Substitutions in a nanobody modelled against a DUF3303 protein

The target was a DUF3303 domain-containing protein from Mycobacteriales.

Target sequence: MKYVITWTVREGGSAAENEEAARRSLEVFARWTPAEGANFHQFLGRLDGTGGFAFVEADDPNDILDGPTKFGPFFEFHVYPVADIAVTTEAAQHAVEFRGSIS

Starting nanobody, numbered sequentially along its chain: QVQLVESGGALVQPGGSLRLSCAASGFSDSTLVWRWYRQAPGKEREWVAYIFASFGYTSYEDSVKGRFTISRDDARNTVYLQMNSLKPEDTAVYYCAKLYLDDDNDLKLSWGQGTQVTVSS

The two are predicted to dock like this:
Amino acid sequence: MKYVITWTVREGGSAAENEEAARRSLEVFARWTPAEGANFHQFLGRLDGTGGFAFVEADDPNDILDGPTKFGPFFEFHVYPVADIAVTTEAAQHAVEFRGSIS
Amino acid sequence: QVQLVESGGALVQPGGSLRLSCAASGFSDSTLVWRWYRQAPGKEREWVAYIFASFGYTSYEDSVKGRFTISRDDARNTVYLQMNSLKPEDTAVYYCAKLYLDDDNDLKLSWGQGTQVTVSS
């Protein structure tokens, strides 16, 4: 299955607390091993420094959960199951046809 | 995918020194972090050191701090571990690992096959 994962730094605390959280998150990243079943594509950071994005393929939901749980103290994560745009476009077209057939 | 080859493991007496090397081969890539791990007989693999490739920031596991030094040569796509004041407790298979982005910007982790370090009199 395909997923878009986004994360943003958790707000709150003093400047000193935010600096420590940032330092700690880099230490976790320096030692993090991505789940073997997760294929990360387009692993990107936001230019405003507030978070990032990844496009991830995995068959096991536990492989998707790995990053959000290990980095959860530092980032708020959002996980969006997705499909190729052709799939969603085709579904939308069929729905238009269905609605037209009942009018 | 990048292949990693460690070298430099040997038998050495307590107090001795060794320098491990790990050379990466493959297509051009963007290294994020180089790491060394070790695994003693009957124990789980443990982290030893890392170096961020872009800024050269390093960190070490407490038991090796002050004795081991991680460094890199970006032009040769190689990471090193200088091990001084070796103790019998340092006996292990040493593995390098590389977290990197490939030319499609996909996140990859590669491991070496390991090199044996034995410290005994």
């Amino acid at each position: 299955m395909k997923y878009v994962i986004t994360w943003t730094v958790r707000e709150g605390g003093s400047a000193a607390e935010n600096e420590e959280a940032a330092r700690r998150s880099l230490e976790v990243f320096a030692r993090w091993t991505p789940a073997e079943g997760a294929n990360f594509h387009q692993f990107l950071g936001r230019l405003d420094g507030t978070g990032g994005f990844a496009f991830v393929e995995a068959d096991d939901p536990n492989d998707i959960l790995d990053g959000p749980t290990k980095f959860g103290p530092f980032f708020e994560f959002h996980v969006y199951p997705v499909a190729d745009i052709a799939v969603t476009t085709e579904a939308a077209q069929h729905a238009v046809e269905f609605r037209g057939s009942i009018s | 995918q990048v292949q990693l080859v460690e070298s430099g493991g040997a038998l050495v007496q307590p107090g001795g020194s060794l320098r491990l090397s790990c050379a990466a081969s493959g297509f051009s890539d963007s290294t994020l972090v180089w790491r060394w791990y070790r695994q003693a007989p009957g124990k789980e693999r443990e982290w030893v050191a890392y170096i961020f490739a872009s800024f050269g920031y390093t960190s070490y596991e407490d038991s090796v701090k002050g004795r081991f030094t991680i460094s890199r040569d970006d032009a040769r796509n190689t990471v090193y571990l200088q091990m001084n004041s070796l103790k019998p407790e340092d006996t292990a298979v040493y593995y390098c690992a590389k977290l990197y982005l490939d030319d499609d910007n996909d996140l990859k982790l590669s491991w070496g096959q390991g090199t044996q370090v034995t410290v005994s009199s």

All structures and outcomes described here are computed predictions, unverified by experiment.

The first candidate, F52V with N105F, was predicted to bind about as well as its parent, the starting nanobody. In CDR2, Phe52 had rested against target Leu26, Phe29 and Ala30, whereas valine only grazed Ala30. In CDR3, Phe105 lost the hydrogen bonds that asparagine had made to the target backbone at Gln42 and Phe43. The contacts did not explain why these losses were tolerated. The parent was kept.

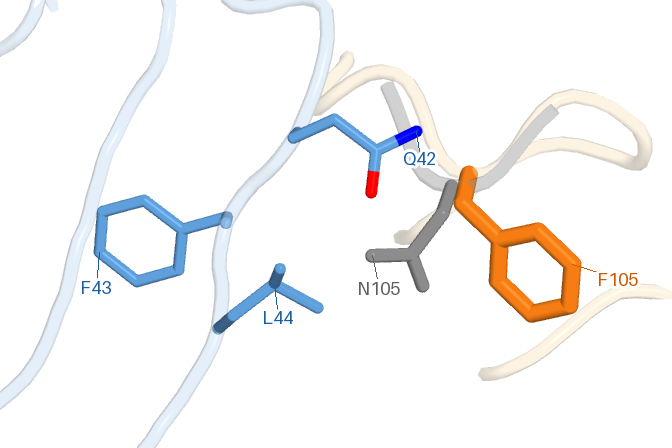
N105F near target Gln42, Phe43 and Leu44, with the old side chain gray, the new one orange and target residues blue. Throughout, dashed lines are the polar contacts of just the one model drawn; the text counts only contacts that most of the models share.

The next pair, R35E and D106W, greatly hurt predicted binding. Arg35 in CDR1 had hydrogen-bonded to the target backbone at Phe29, Ala30 and Trp32, and binder Asp106 to target His41. The variant could not be placed reliably. Glutamate cannot donate hydrogen bonds as arginine does, though the bulky tryptophan may also have contributed.

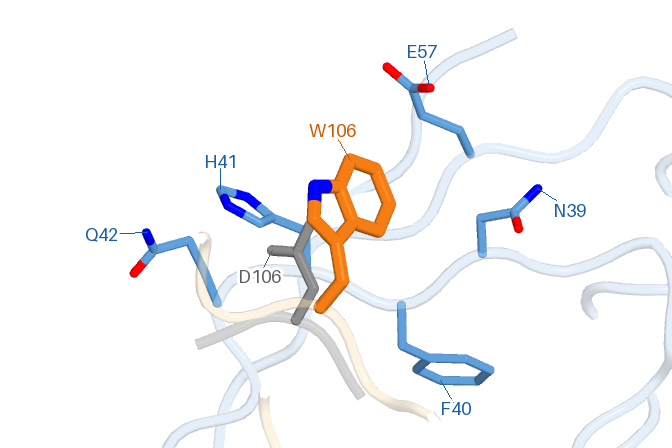
D106W beside target Phe40, His41 and Gln42.

L99F performed better than the parent in the model. Leu99 in CDR3 had touched target Phe29 and Pro34; phenylalanine kept both and also reached target Trp32. Its broader ring probably covered this aromatic patch more fully. This candidate became the parent.

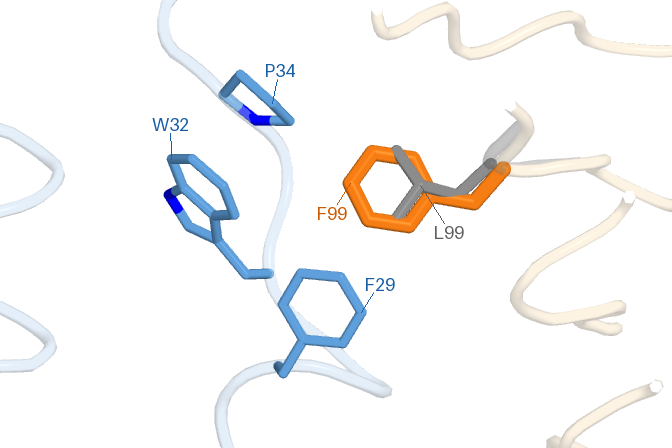
L99F with target Phe29, Trp32 and Pro34.

Comparing R35Q plus Y50F with the parent gave the parent the predicted advantage. Binder Gln35 kept only the backbone bond to target Ala30, while Phe50 retained tyrosine's contacts with target Ala30 and Arg31 and added Glu27. New hydrogen bonds from binder Tyr57 to target Arg23 and Glu27 did not compensate. Glutamine's shorter reach was a plausible cause, although it was not tested alone.

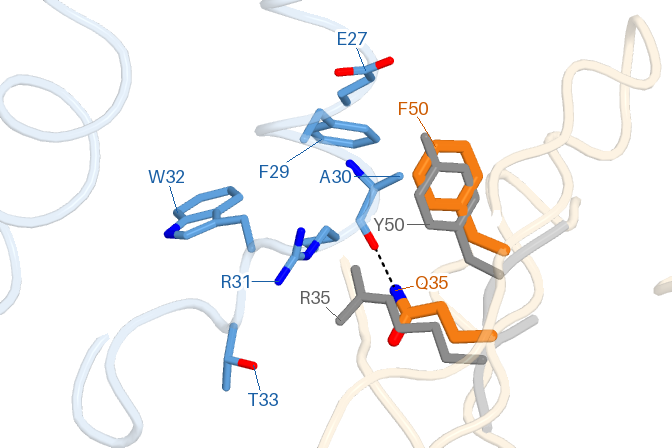
R35Q and Y50F near target Glu27, Ala30, Arg31 and Trp32.

The predicted affinity conferred by R35W and N105D trailed far behind the parent's. Binder Arg35 and Asn105 had each bonded to a separate stretch of target backbone, and no dependable binding arrangement emerged after their replacement. Disturbing both sites may have been too costly.

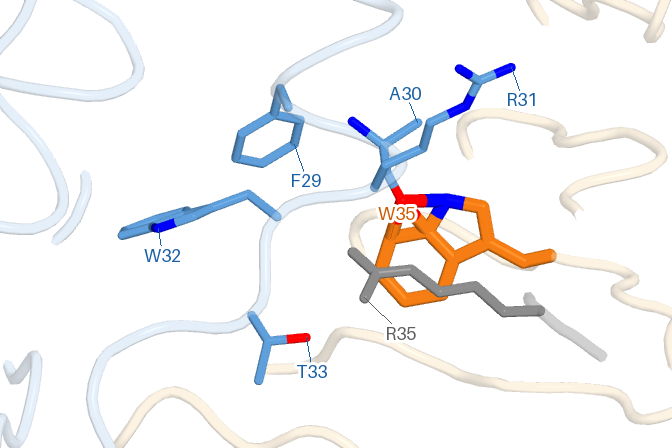
R35W beside the target segment from Phe29 to Thr33.

Computed affinity following L32N turned out much lower. Leu32 in CDR1 had lain against target Phe29, but the variant's position on the target was uncertain. Asparagine is close to leucine in size yet polar, suggesting that this aromatic ring needed a hydrophobic partner.

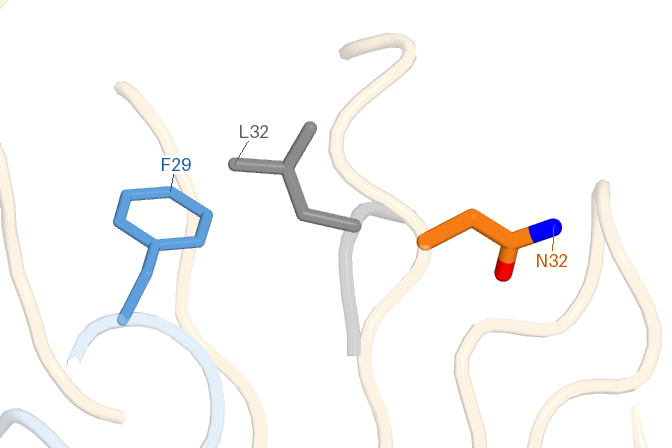
L32N, overlaid on the parent's pose, near target Phe29.

The candidate carrying F52Y and Y57E was a better predicted binder than the parent. Tyr52 preserved the ring's packing against target Leu26, Phe29 and Ala30 and added hydrogen bonds to the backbone of Leu26 and Ala30. Binder position 57 made no consistent contact before or after. The new hydroxyl was thus the likelier explanation, though its effect was not isolated. Both substitutions were carried forward.

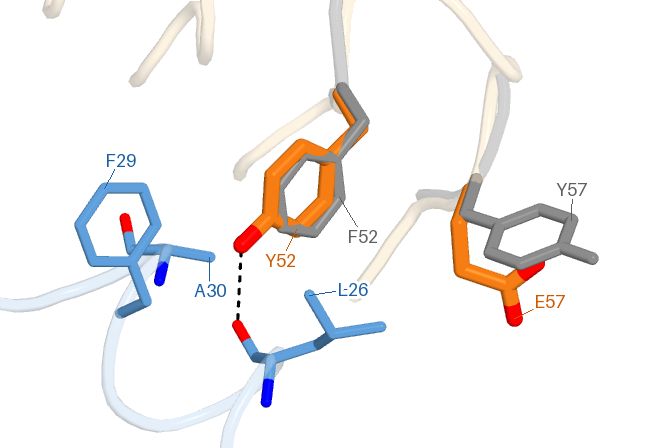
F52Y and Y57E with target Leu26, Phe29 and Ala30.

Next came L32I, which left predicted binding essentially unchanged. Isoleucine only brushed target Phe29, against which leucine had packed. Taken with the asparagine result, this suggested that hydrophobic character mattered more here than an exact fit. Leucine was retained.

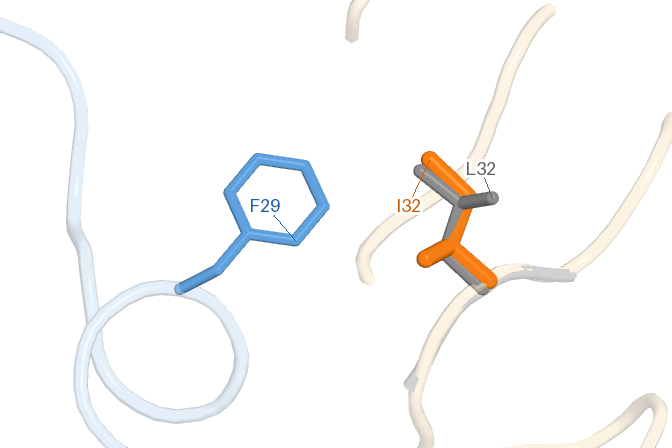
L32I beside target Phe29.

In the model, R35L with D106K performed far worse than the parent. Binder Arg35 had bonded to the backbone of target Ala30 and Trp32, and Asp106 to target His41; the variant gave no trustworthy complex. Leucine's side chain cannot form hydrogen bonds, a likely handicap, but the charge reversal at 106 could have shared the blame.

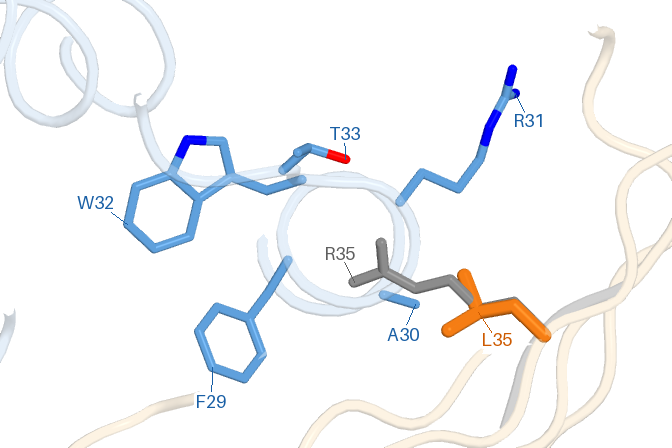
R35L, overlaid on the parent's pose, near target Ala30, Arg31 and Trp32.

Between the N105G plus D106A candidate and the parent, the predicted advantage went to the candidate. Binder Gly105 lost asparagine's backbone bond to target Gln42 and only skimmed that strand. Ala106 still packed against target His41, without aspartate's hydrogen bond. These losses did not explain the gain, though smaller residues may have let CDR3 settle with less strain or less buried charge. The pair entered the parent together.

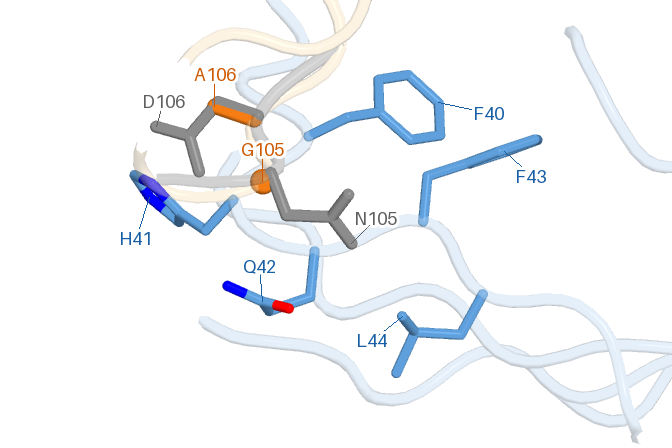
N105G and D106A along target Phe40 to Leu44.

The affinity expected from A106S fell short of the parent's. Alanine had sat against target His41, whereas serine made only glancing contact with it and with target Phe40. The hydroxyl may have been costly to shield from water without a bonding partner. Alanine stayed.

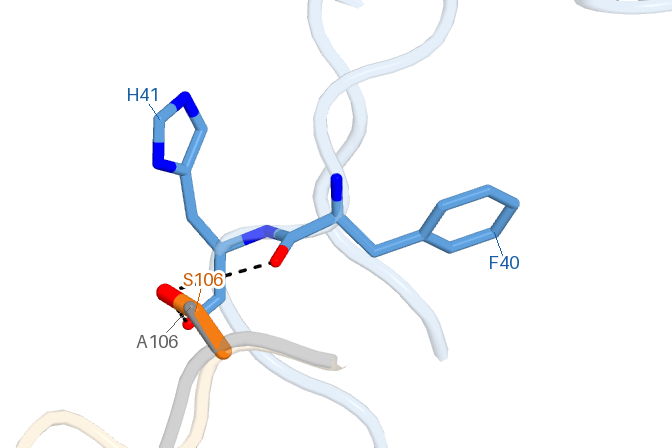
A106S beside target Phe40 and His41.

Predicted affinity after R35W and F99L was lower. Binder Trp35 packed against target Ala30, Trp32 and Thr33 and kept the backbone bond to Ala30, but lost the one to Trp32. Leu99 gave up its contact with target Trp32, although binder Leu107 gained one. Tryptophan could therefore be accommodated at 35 in this setting, and some of the decline probably came from undoing L99F.

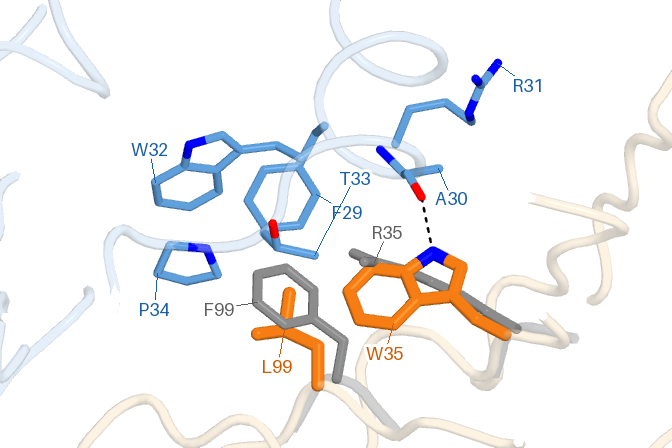
R35W and F99L with target Phe29 through Pro34.

The F99W candidate was predicted to be a far poorer binder than the parent. Tryptophan touched the same target residues, Phe29, Trp32 and Pro34, and binder Arg35 even gained a hydrogen bond to target Thr33. The contacts alone did not account for the drop. Since phenylalanine had also outperformed leucine, the site may have favored an intermediate size.

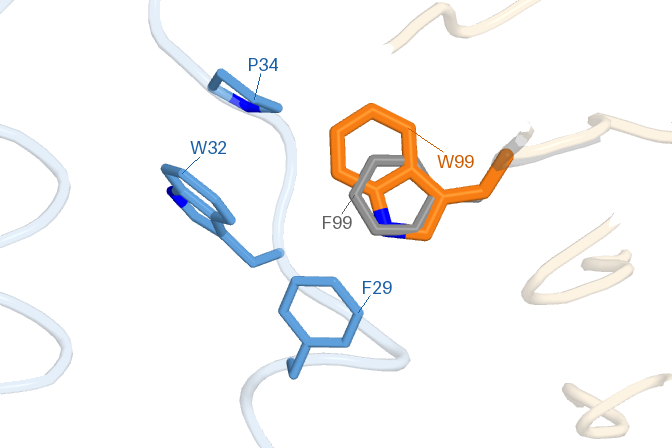
F99W with target Phe29, Trp32 and Pro34.

Another pairing, L32F and Y50K, sharply weakened modelled binding. Binder Leu32 had met target Phe29, and Tyr50 had covered target Ala30 and Arg31, but the variant's placement was unresolved. Phenylalanine might have crowded the first site, or lysine might have been repelled by target Arg31.

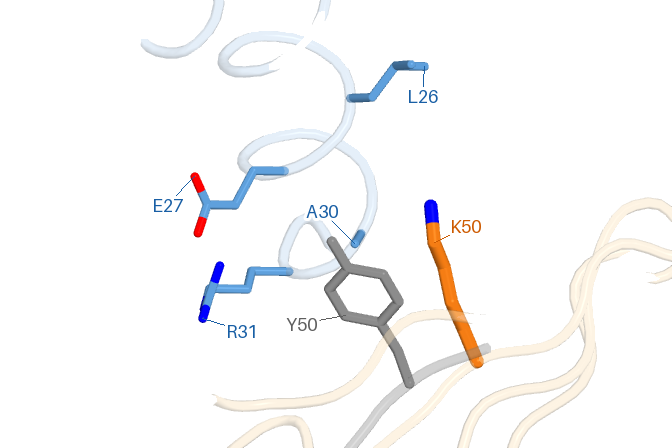
Y50K near target Leu26, Glu27, Ala30 and Arg31.

Against the target, Y50G with G105I was predicted to perform much worse than the parent. Gly50 lost tyrosine's packing against target Ala30 and Arg31. Ile105 made only faint contact with target His41 and Gln42, and neighboring binder Asp104 lost its backbone bond to Gln42. New contacts from binder Arg35 to target Thr33 and from Leu107 to target Pro34 were not enough. Both the missing ring and the bulkier loop could have mattered.

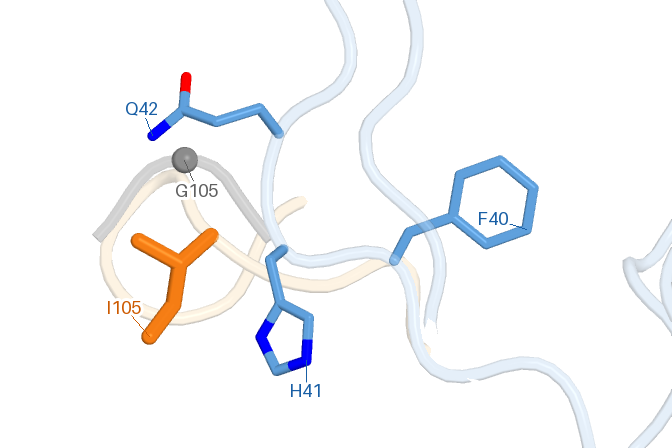
G105I beside target Phe40, His41 and Gln42.

Following R35G and D104L, computed affinity proved far lower. Glycine removed the side chain that had bonded to target Ala30 and Trp32, and leucine replaced a residue that had made a backbone bond with target Gln42. With no credible complex to inspect, the cause remained uncertain, though the result echoed the other replacements of Arg35.

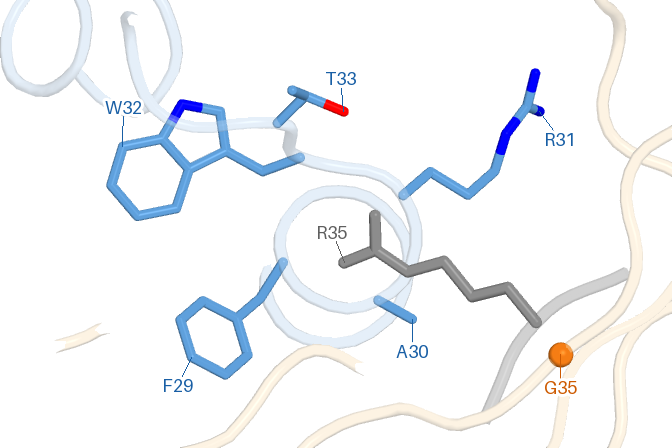
R35G, overlaid on the parent's pose, beside target Phe29 to Thr33.

The best design combined F52Y, Y57E, L99F, N105G and D106A. Its interface was modelled with confidence, and it was predicted to bind far better than the starting nanobody.

Final sequence: QVQLVESGGALVQPGGSLRLSCAASGFSDSTLVWRWYRQAPGKEREWVAYIYASFGETSYEDSVKGRFTISRDDARNTVYLQMNSLKPEDTAVYYCAKFYLDDDGALKLSWGQGTQVTVSS

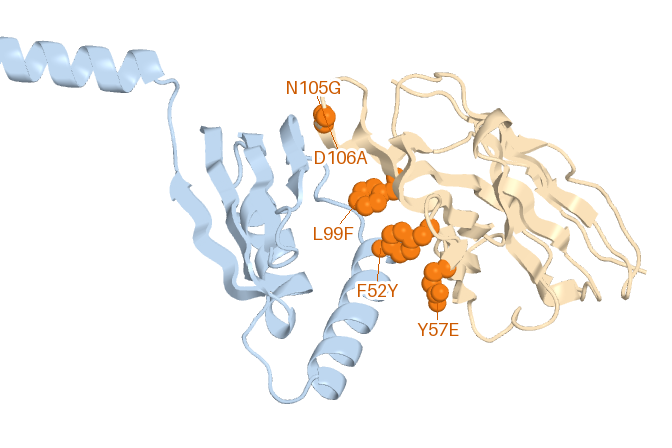
The final complex, with the target pale blue, the binder pale orange and side chains that differ from the start as orange spheres.

The predictions favored a binder that surrounded target Phe29 with well-sized, largely hydrophobic side chains: leucine or isoleucine at 32, phenylalanine at 99, and tyrosine at 52, which could also bond to the target backbone. They favored keeping Tyr50 against target Ala30 and Arg31, and Arg35 as a hydrogen-bond donor where the target helix ends. Every candidate replacing either fared worse, although each carried a second substitution. Along the target strand, the preferred CDR3 combined small residues, Gly105 and Ala106, with backbone bonds from Asp104 to target Gln42 and from Leu107 to target Phe40. The substitutions most clearly disfavored, because each was modelled alone, were polar asparagine at 32, bulky tryptophan at 99 and, less severely, serine at 106.